# Substitutions in an antibody Fv against a Cro/Cl family transcriptional regulator

Target, a Cro/Cl family transcriptional regulator: MTDKELIKKLGGAKILGKYLGLKNPHQTVGNWGRRGIPARVRLDYPELFQTDSPPNLNVVQKKESQNGE

Starting Fv, with heavy (HC) and light (LC) chains each numbered sequentially: VH: QVQLQQPGAELVKPGASVKLSCKASGYTFTLYPMNWVKQRPGQGLEWIGNIDPKDGATHYNEKFKNKATLTVDTSSSTAYMQLSSLTSDDSAVYYCANIMPKKNYWGQGTLVTVSA VL: DIVMTQAAPSVPVTPGESVSISCRSSKSLLDEYLGNALYWFLQRPGQSPQLLIYRASNRYSGVPDRFSGSGSGTAFTLRISRVEAEDVGVYYCLQSLQFPYTFGAGTKLELK

Backbone model:
Amino acid sequence: MTDKELIKKLGGAKILGKYLGLKNPHQTVGNWGRRGIPARVRLDYPELFQTDSPPNLNVVQKKESQNGE
Amino acid sequence: QVQLQQPGAELVKPGASVKLSCKASGYTFTLYPMNWVKQRPGQGLEWIGNIDPKDGATHYNEKFKNKATLTVDTSSSTAYMQLSSLTSDDSAVYYCANIMPKKNYWGQGTLVTVSA
Amino acid sequence: DIVMTQAAPSVPVTPGESVSISCRSSKSLLDEYLGNALYWFLQRPGQSPQLLIYRASNRYSGVPDRFSGSGSGTAFTLRISRVEAEDVGVYYCLQSLQFPYTFGAGTKLELK
Repeated sequence: MTDKELIKKLGGAKILGKYLGLKNPHQTVGNWGRRGIPARVRLDYPELFQTDSPPNLNVVQKKESQNGE
Repeated sequence: QVQLQQPGAELVKPGASVKLSCKASGYTFTLYPMNWVKQRPGQGLEWIGNIDPKDGATHYNEKFKNKATLTVDTSSSTAYMQLSSLTSDDSAVYYCANIMPKKNYWGQGTLVTVSA
Repeated sequence: DIVMTQAAPSVPVTPGESVSISCRSSKSLLDEYLGNALYWFLQRPGQSPQLLIYRASNRYSGVPDRFSGSGSGTAFTLRISRVEAEDVGVYYCLQSLQFPYTFGAGTKLELK
């Protein structure tokens, strides 16, 4: 799976950027699709980048919001 | 539910060694480094080091390099810290913790008391 | 090693007031990919530390919005608006830019 494909599977630049707390998600994540996801990002978010089953962050964030507690 | 379970207390004699345990549950143990943190009574936090459960790789604060040894047992999802040549300066609460932006859980800490 | 300095050892506060807690680093914590490698923790009396803010300005899951972080490079601030009694405890900054990770000495928030 390419880094571009992984970013799309995670929910695209906007959804991934919100998960990561990025200020300029389209520019930052777009660069990762071109040049690769940086090693520090992979290490800090192993739940996304060091798994055979990357989550769909749009669904995950929706569940966390609905569960509130 | 994520839990990092630590024994509450250990009473040990000067010069001895102790092996502190941290049993993880509720998450994929091998995915996240385990950190160890010291806190003397009434004082601040000191990072001792961490261990990557995937391959056993360690990073130590140089202050603790000859005091602490970090290991893991992936079959039991348990991290260990051995403290050697104990002195009264080693009397403290010792925490295990995940310290990551989306995974931040701490054990309740083990109070180690070094007493003759 | 990166030295983390919290100049105020304690800050008195009246419930309902807002306060700021400062943290400075001896080296820039700005990472070009993810921003500032700085955490804020609260340790309430008798409890383990809990994460409030990661990467200087992002609230950890479940943390009330009265907690906010700001700053960049070498100077960082945790702001607590409308302080509540449960906010009493010691606040620590932690840098994770490089090993060894290092904490500030802590700032105790006390009710007047």

All structures and effects on binding described here are a prediction model's estimates, and none was measured.

## HC M100K

HC M100, in CDR-H3, lay against target D44 and P46 in the starting design. Replacing it with lysine increased predicted affinity, and this candidate became the parent.

The lysine kept the D44 contact, left P46 and formed a hydrogen bond to the backbone of target L43. HC Y32 also gained a hydrogen bond to target E47. A long side chain with a positive tip probably suits this acidic stretch, where it can both pack and reach a carbonyl.

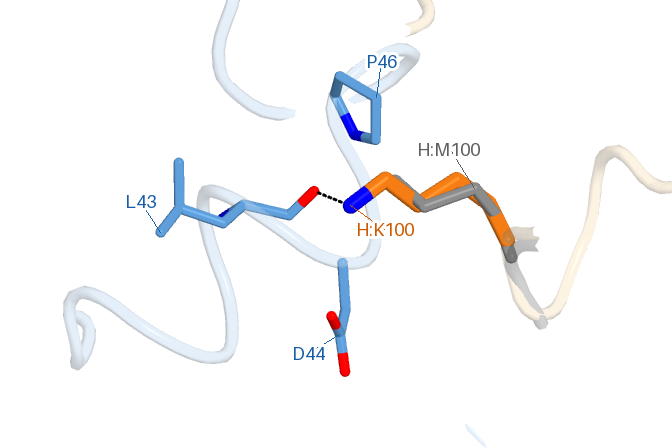
HC M100K beside target L43, D44 and P46, with the old side chain in gray, the new one in orange and target residues in blue. The close-ups each come from a single predicted structure, whose polar contacts are dashed; some don't hold up in repeat predictions, and the text doesn't count them.

## HC K102W

Further along CDR-H3, HC K102 rested on target Y19 and Y45 and hydrogen-bonded to the Y19 backbone. Tryptophan here was expected to reduce affinity sharply, so the lysine stayed.

The model could not place this candidate reliably, leaving no new contacts to interpret. A rigid indole may not fit where a slender, flexible lysine did.

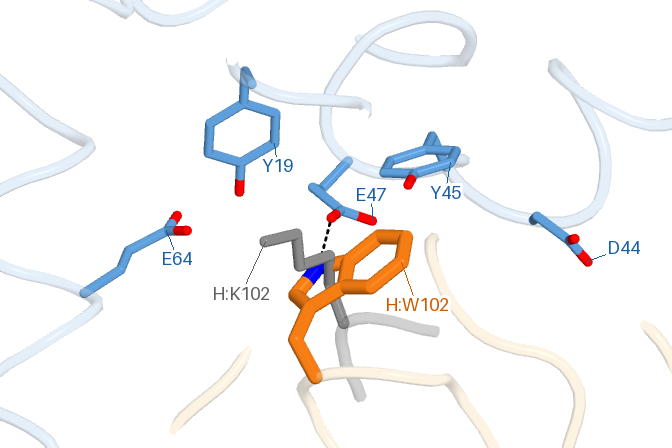
HC K102W with target Y19, D44, Y45, E47 and E64.

## LC D31H

LC D31, in CDR-L1, sat against target R40. With histidine in its place, predicted affinity decreased, and the parent was kept.

The histidine still touched R40, so the contacts did not explain the drop. Removing a negative charge beside an arginine might matter, but the aspartate had shown no salt bridge.

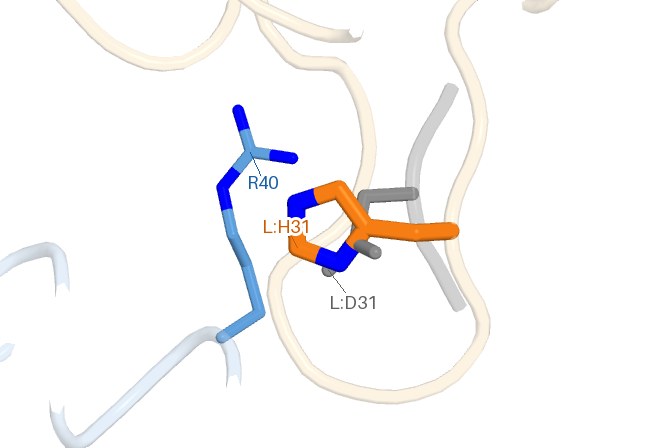
LC D31H next to target R40.

## LC A37S

LC A37, also in CDR-L1, only grazed target R40. Serine left predicted affinity essentially unchanged and was not adopted.

Its hydroxyl did allow a hydrogen bond to R40. Such a bond may do little more than replace those that both groups would otherwise make with water.

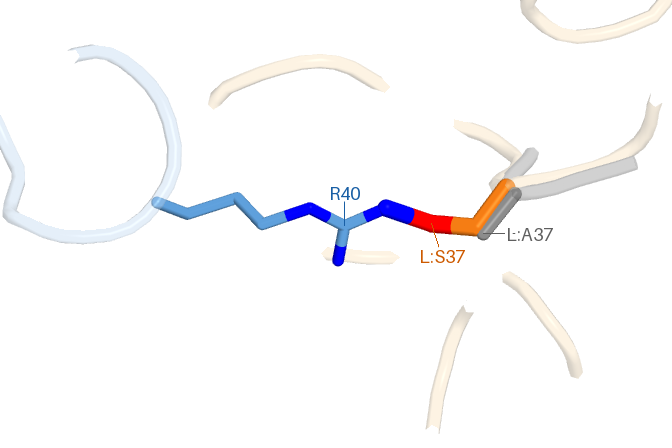
LC A37S next to target R40.

## HC Y32D

In CDR-H1, HC Y32 packed against target P46 and hydrogen-bonded to E47. The predicted effect of substituting aspartate was strongly negative, and the tyrosine remained.

No dependable binding mode emerged. Aspartate lacks a ring to lay over the proline and would bring a negative charge toward E47, either of which could have contributed.

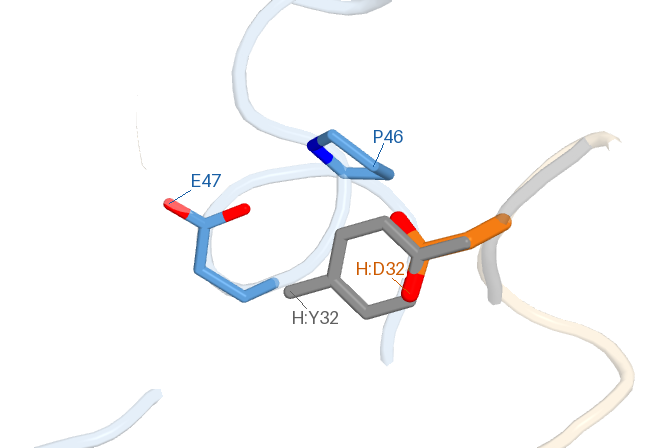
HC Y32D, superimposed on the parent's pose, with target P46 and E47.

## LC A37I

This candidate put isoleucine at LC A37, where the alanine had marginal contact with target R40. The substitution was expected to enhance affinity and joined HC M100K in the parent.

The isoleucine only brushed R40 and D44, so direct contacts hardly accounted for the gain. Since serine had been neutral, branched hydrophobic bulk may have helped by filling space at the edge of the interface or steadying CDR-L1.

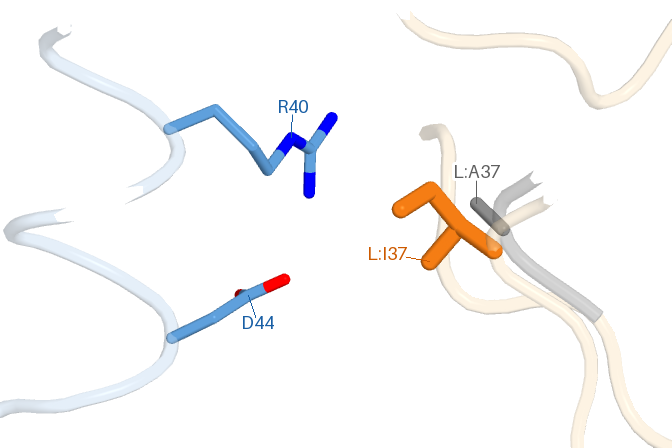
LC A37I with target R40 and D44.

## LC D31W

LC D31, still lying against target R40, was changed to tryptophan. Predicted affinity fell steeply, and the candidate was dropped.

The indole spread across target P38, R40 and V41, so a broader contact came with a poorer result. Accommodating so large a ring may have strained the fit of CDR-L1.

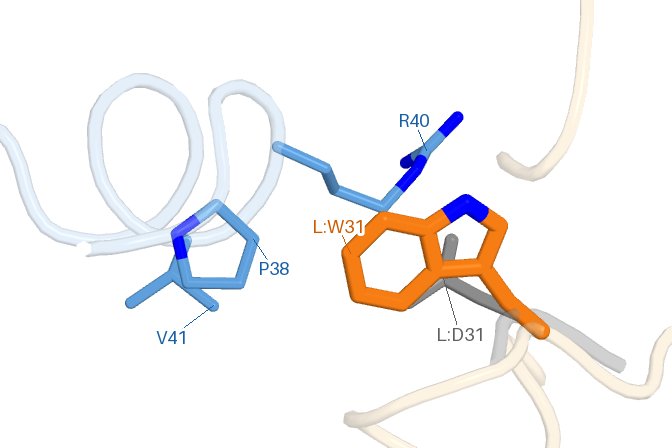
LC D31W with target P38, R40 and V41.

## LC N58F

LC N58, in CDR-L2, was only just within reach of target G21. Phenylalanine had a positive predicted effect and was carried forward alongside HC M100K and LC A37I.

The ring settled onto G21. Glycine leaves the backbone exposed, which plausibly offered a flat surface for an aromatic face. The gain came even though HC K102 lost its hydrogen bond to the target Y19 backbone, suggesting that this bond was dispensable.

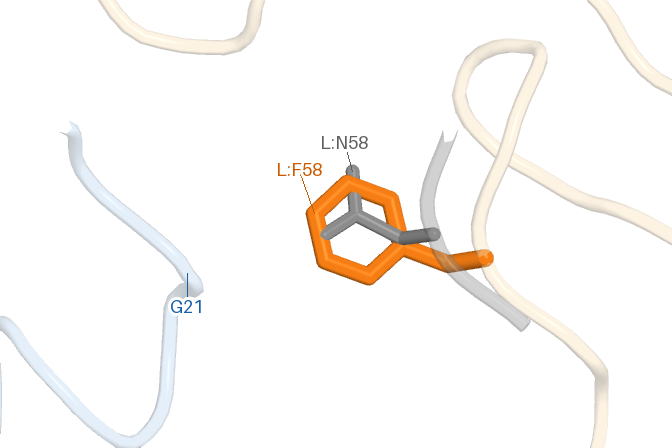
LC N58F next to target G21.

## LC F99L

LC F99, in CDR-L3, had no consistent contact with the target. Exchanging it for leucine made no appreciable difference to predicted affinity, and the parent stood.

The leucine made no lasting contact either, and apparently served as well as the ring in any role within the Fv.

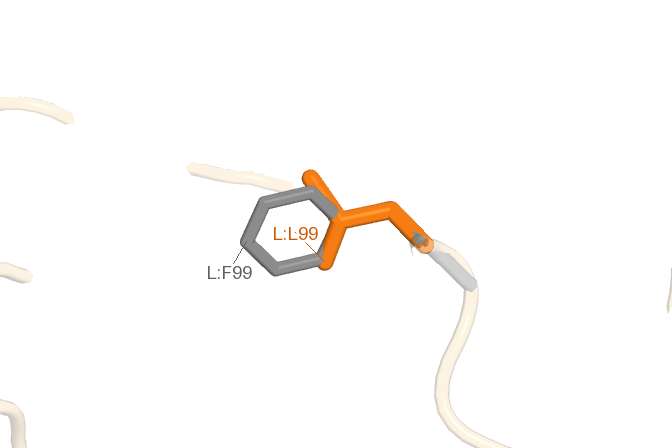
LC F99L, with no target residue near enough to be drawn.

## LC L34W

LC L34, in CDR-L1, nestled among target R40, V41, D44 and Y45. Enlarging it to tryptophan caused a large decrease in predicted affinity, so leucine was retained.

The tryptophan kept those neighbors, reached target L20 and L22, and hydrogen-bonded to D44. Elsewhere, HC L31 lost its contact with target T51. The likeliest reading is that leucine already filled the site and the larger ring shifted the target against the rest of the Fv.

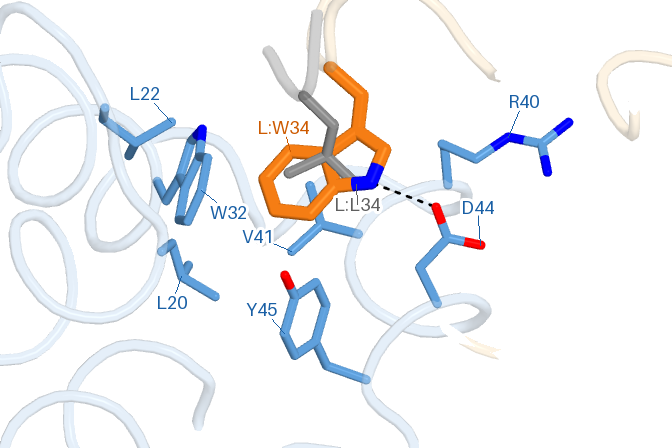
LC L34W among target L20, L22, W32, R40, V41, D44 and Y45.

## LC D31H with LC I37 and F58

Histidine again replaced LC D31 beside target R40, now in a parent carrying LC I37 and F58. This time predicted affinity held about level, and the aspartate was kept.

The histidine lay against R40 as before. LC S96 gained a hydrogen bond to R40 and HC L31 a contact with target P46, while LC L34 lost touch with Y45. These shifts may have offset one another. The earlier penalty seemed to depend on the background, arguing against a strict need for negative charge here.

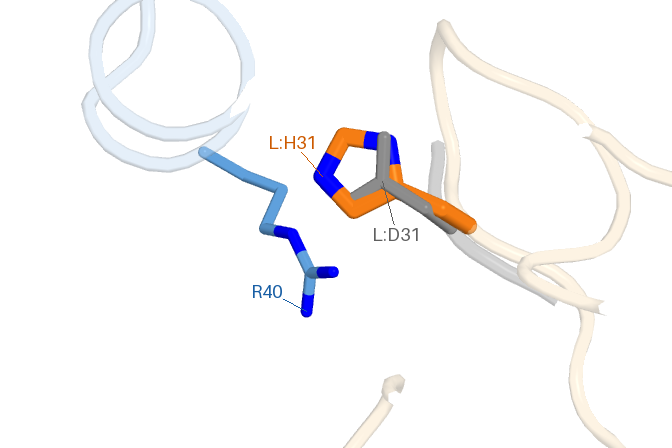
LC D31H in the later parent, next to target R40.

## HC Y32R

Arginine was tried at HC Y32, whose side chain lay against target P46 and E47 and hydrogen-bonded to the latter. It was expected to reduce affinity greatly and was not taken up.

The arginine formed a salt bridge with E47, and HC L31 and HC K103 also came into contact with that glutamate, but position 32 no longer covered P46. With both charges faring badly, the tyrosine ring on the proline was probably what mattered most.

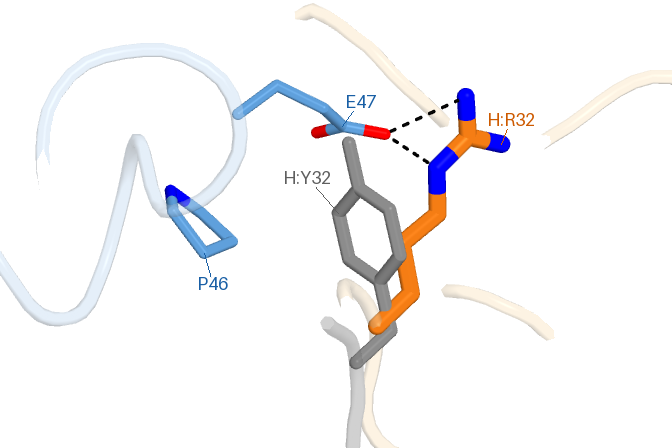
HC Y32R with target P46 and E47.

## LC S96T

LC S96, in CDR-L3, hydrogen-bonded to target R40 through its own backbone. The predicted effect of threonine was neutral, and serine stayed in the parent.

The bond persisted, as one might expect when a main-chain interaction is left intact and the side chain gains only a methyl group.

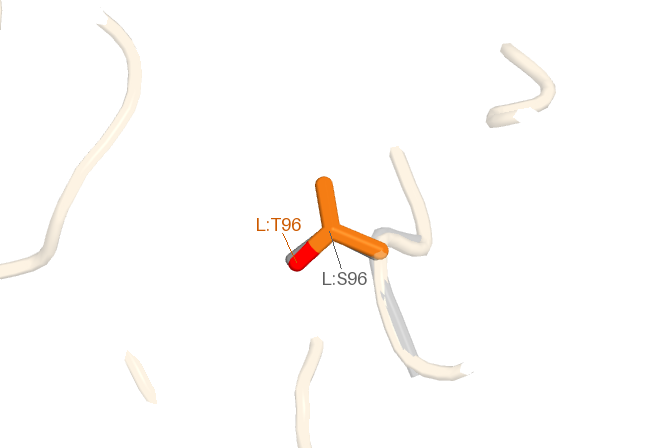
LC S96T, shown without target residues because none is close enough to be drawn.

## HC P101S

HC P101, in CDR-H3, fitted against target D44 and Y45. Predicted affinity decreased markedly on changing it to serine, so the proline was kept.

Serine held on to Y45 but lost D44, while HC L31 picked up a contact with target E47. Proline probably supplied both a compact nonpolar surface and a backbone restraint that positioned the lysines on either side.

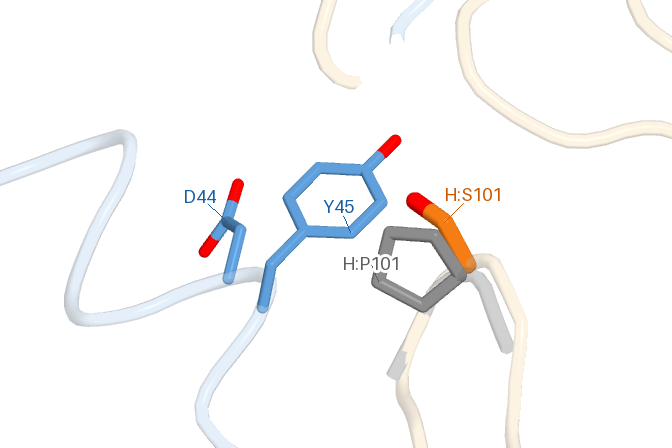
HC P101S with target D44 and Y45.

## LC D31Q

Glutamine was substituted for LC D31 at its contact with target R40. There was little change in predicted affinity, and the parent was left as it was.

The glutamine still lay against R40, and LC I37 now packed against that arginine too. In this background the position seemed to accept moderately sized polar residues, charged or not. Tryptophan's large penalty was therefore more likely due to bulk than to lost charge.

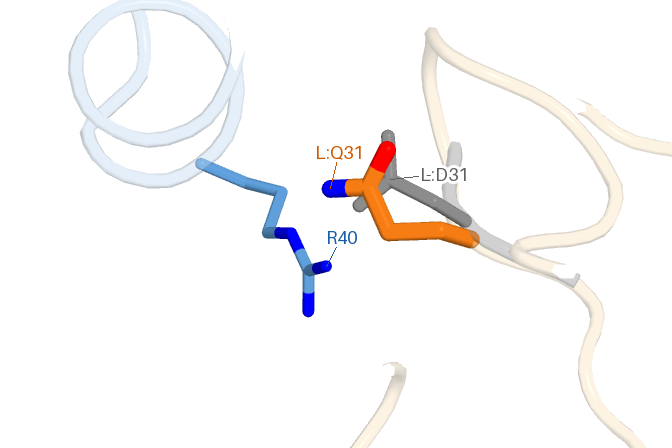
LC D31Q next to target R40.

## LC L97I

LC L97, in CDR-L3, also used its backbone to hydrogen-bond to target R40. Isoleucine was expected neither to enhance nor to reduce affinity appreciably, and it was not carried forward.

The bond survived, and HC L31 gained a contact with target E47. Moving the side chain's branch point presumably mattered little to a main-chain interaction.

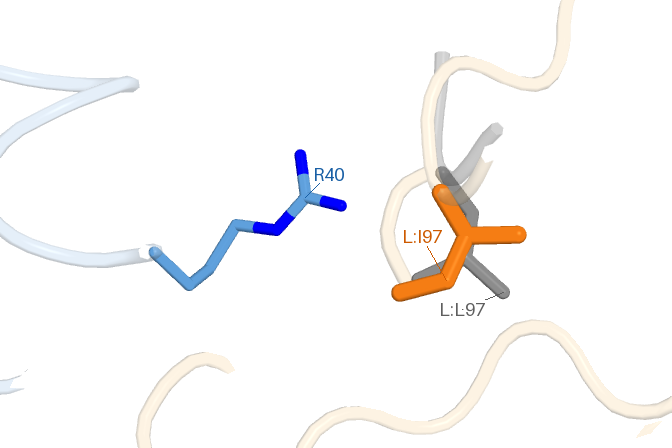
LC L97I next to target R40.

## LC Q98E

LC Q98, the next residue in CDR-L3, did not engage the target in any sustained way. With glutamate there, predicted affinity stayed about the same, and glutamine was retained.

The glutamate found no regular partner either. Its charge was probably too far from target R40 to help.

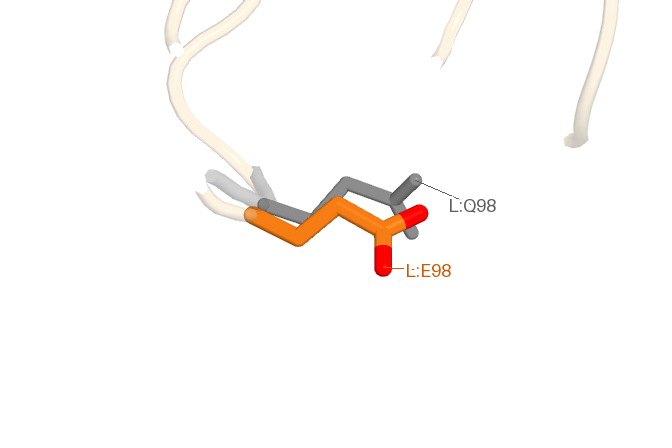
LC Q98E, with no target residue within drawing range.

## The final design

The best design combined HC M100K, LC A37I and LC N58F. Its interface was modelled with confidence, and its predicted affinity was much higher than that of the starting Fv.

Final sequence: VH: QVQLQQPGAELVKPGASVKLSCKASGYTFTLYPMNWVKQRPGQGLEWIGNIDPKDGATHYNEKFKNKATLTVDTSSSTAYMQLSSLTSDDSAVYYCANIKPKKNYWGQGTLVTVSA VL: DIVMTQAAPSVPVTPGESVSISCRSSKSLLDEYLGNILYWFLQRPGQSPQLLIYRASFRYSGVPDRFSGSGSGTAFTLRISRVEAEDVGVYYCLQSLQFPYTFGAGTKLELK

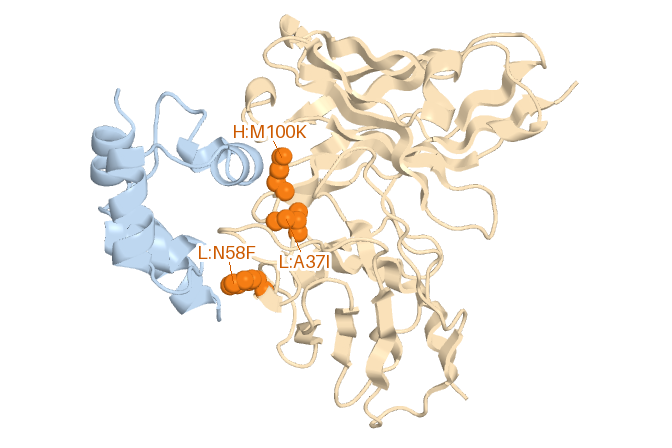
The whole final complex, with the target in pale blue, the binder in pale orange and side chains that differ from the start as orange spheres.

## What this target wants from a binder

The predictions favored close-fitting cover of the target from R40 to E47. That meant a leucine-sized hydrophobe at LC 34 among R40, V41, D44 and Y45, proline at HC 101 against D44 and Y45, and tyrosine at HC 32 over P46 and E47. Long, positively charged side chains suited the flanks of the proline: HC K100 reached the target L43 backbone, while HC K102 lay on Y19 and Y45 and, in the final model, formed a salt bridge with E64.

At the margins, the predictions preferred an aromatic ring at LC 58 over target G21 and a branched hydrophobe at LC 37. Target R40 was held by the backbones of LC 96 and 97, where conservative substitutions were tolerated, and by LC 31, where nothing tried improved on aspartate. HC L31 on target T51, HC K54 on Q50, LC Y33 on T28, W32 and P38, and LC R55 on L20 and Y45 completed the interface, though none was varied.

The predictions disfavored tryptophan at LC 31, LC 34 and HC 102, either charge in place of HC Y32, and serine in place of HC P101. An extra hydrogen bond, salt bridge or broader contact did not by itself raise predicted affinity, and seemed a poor trade for packing that already fitted.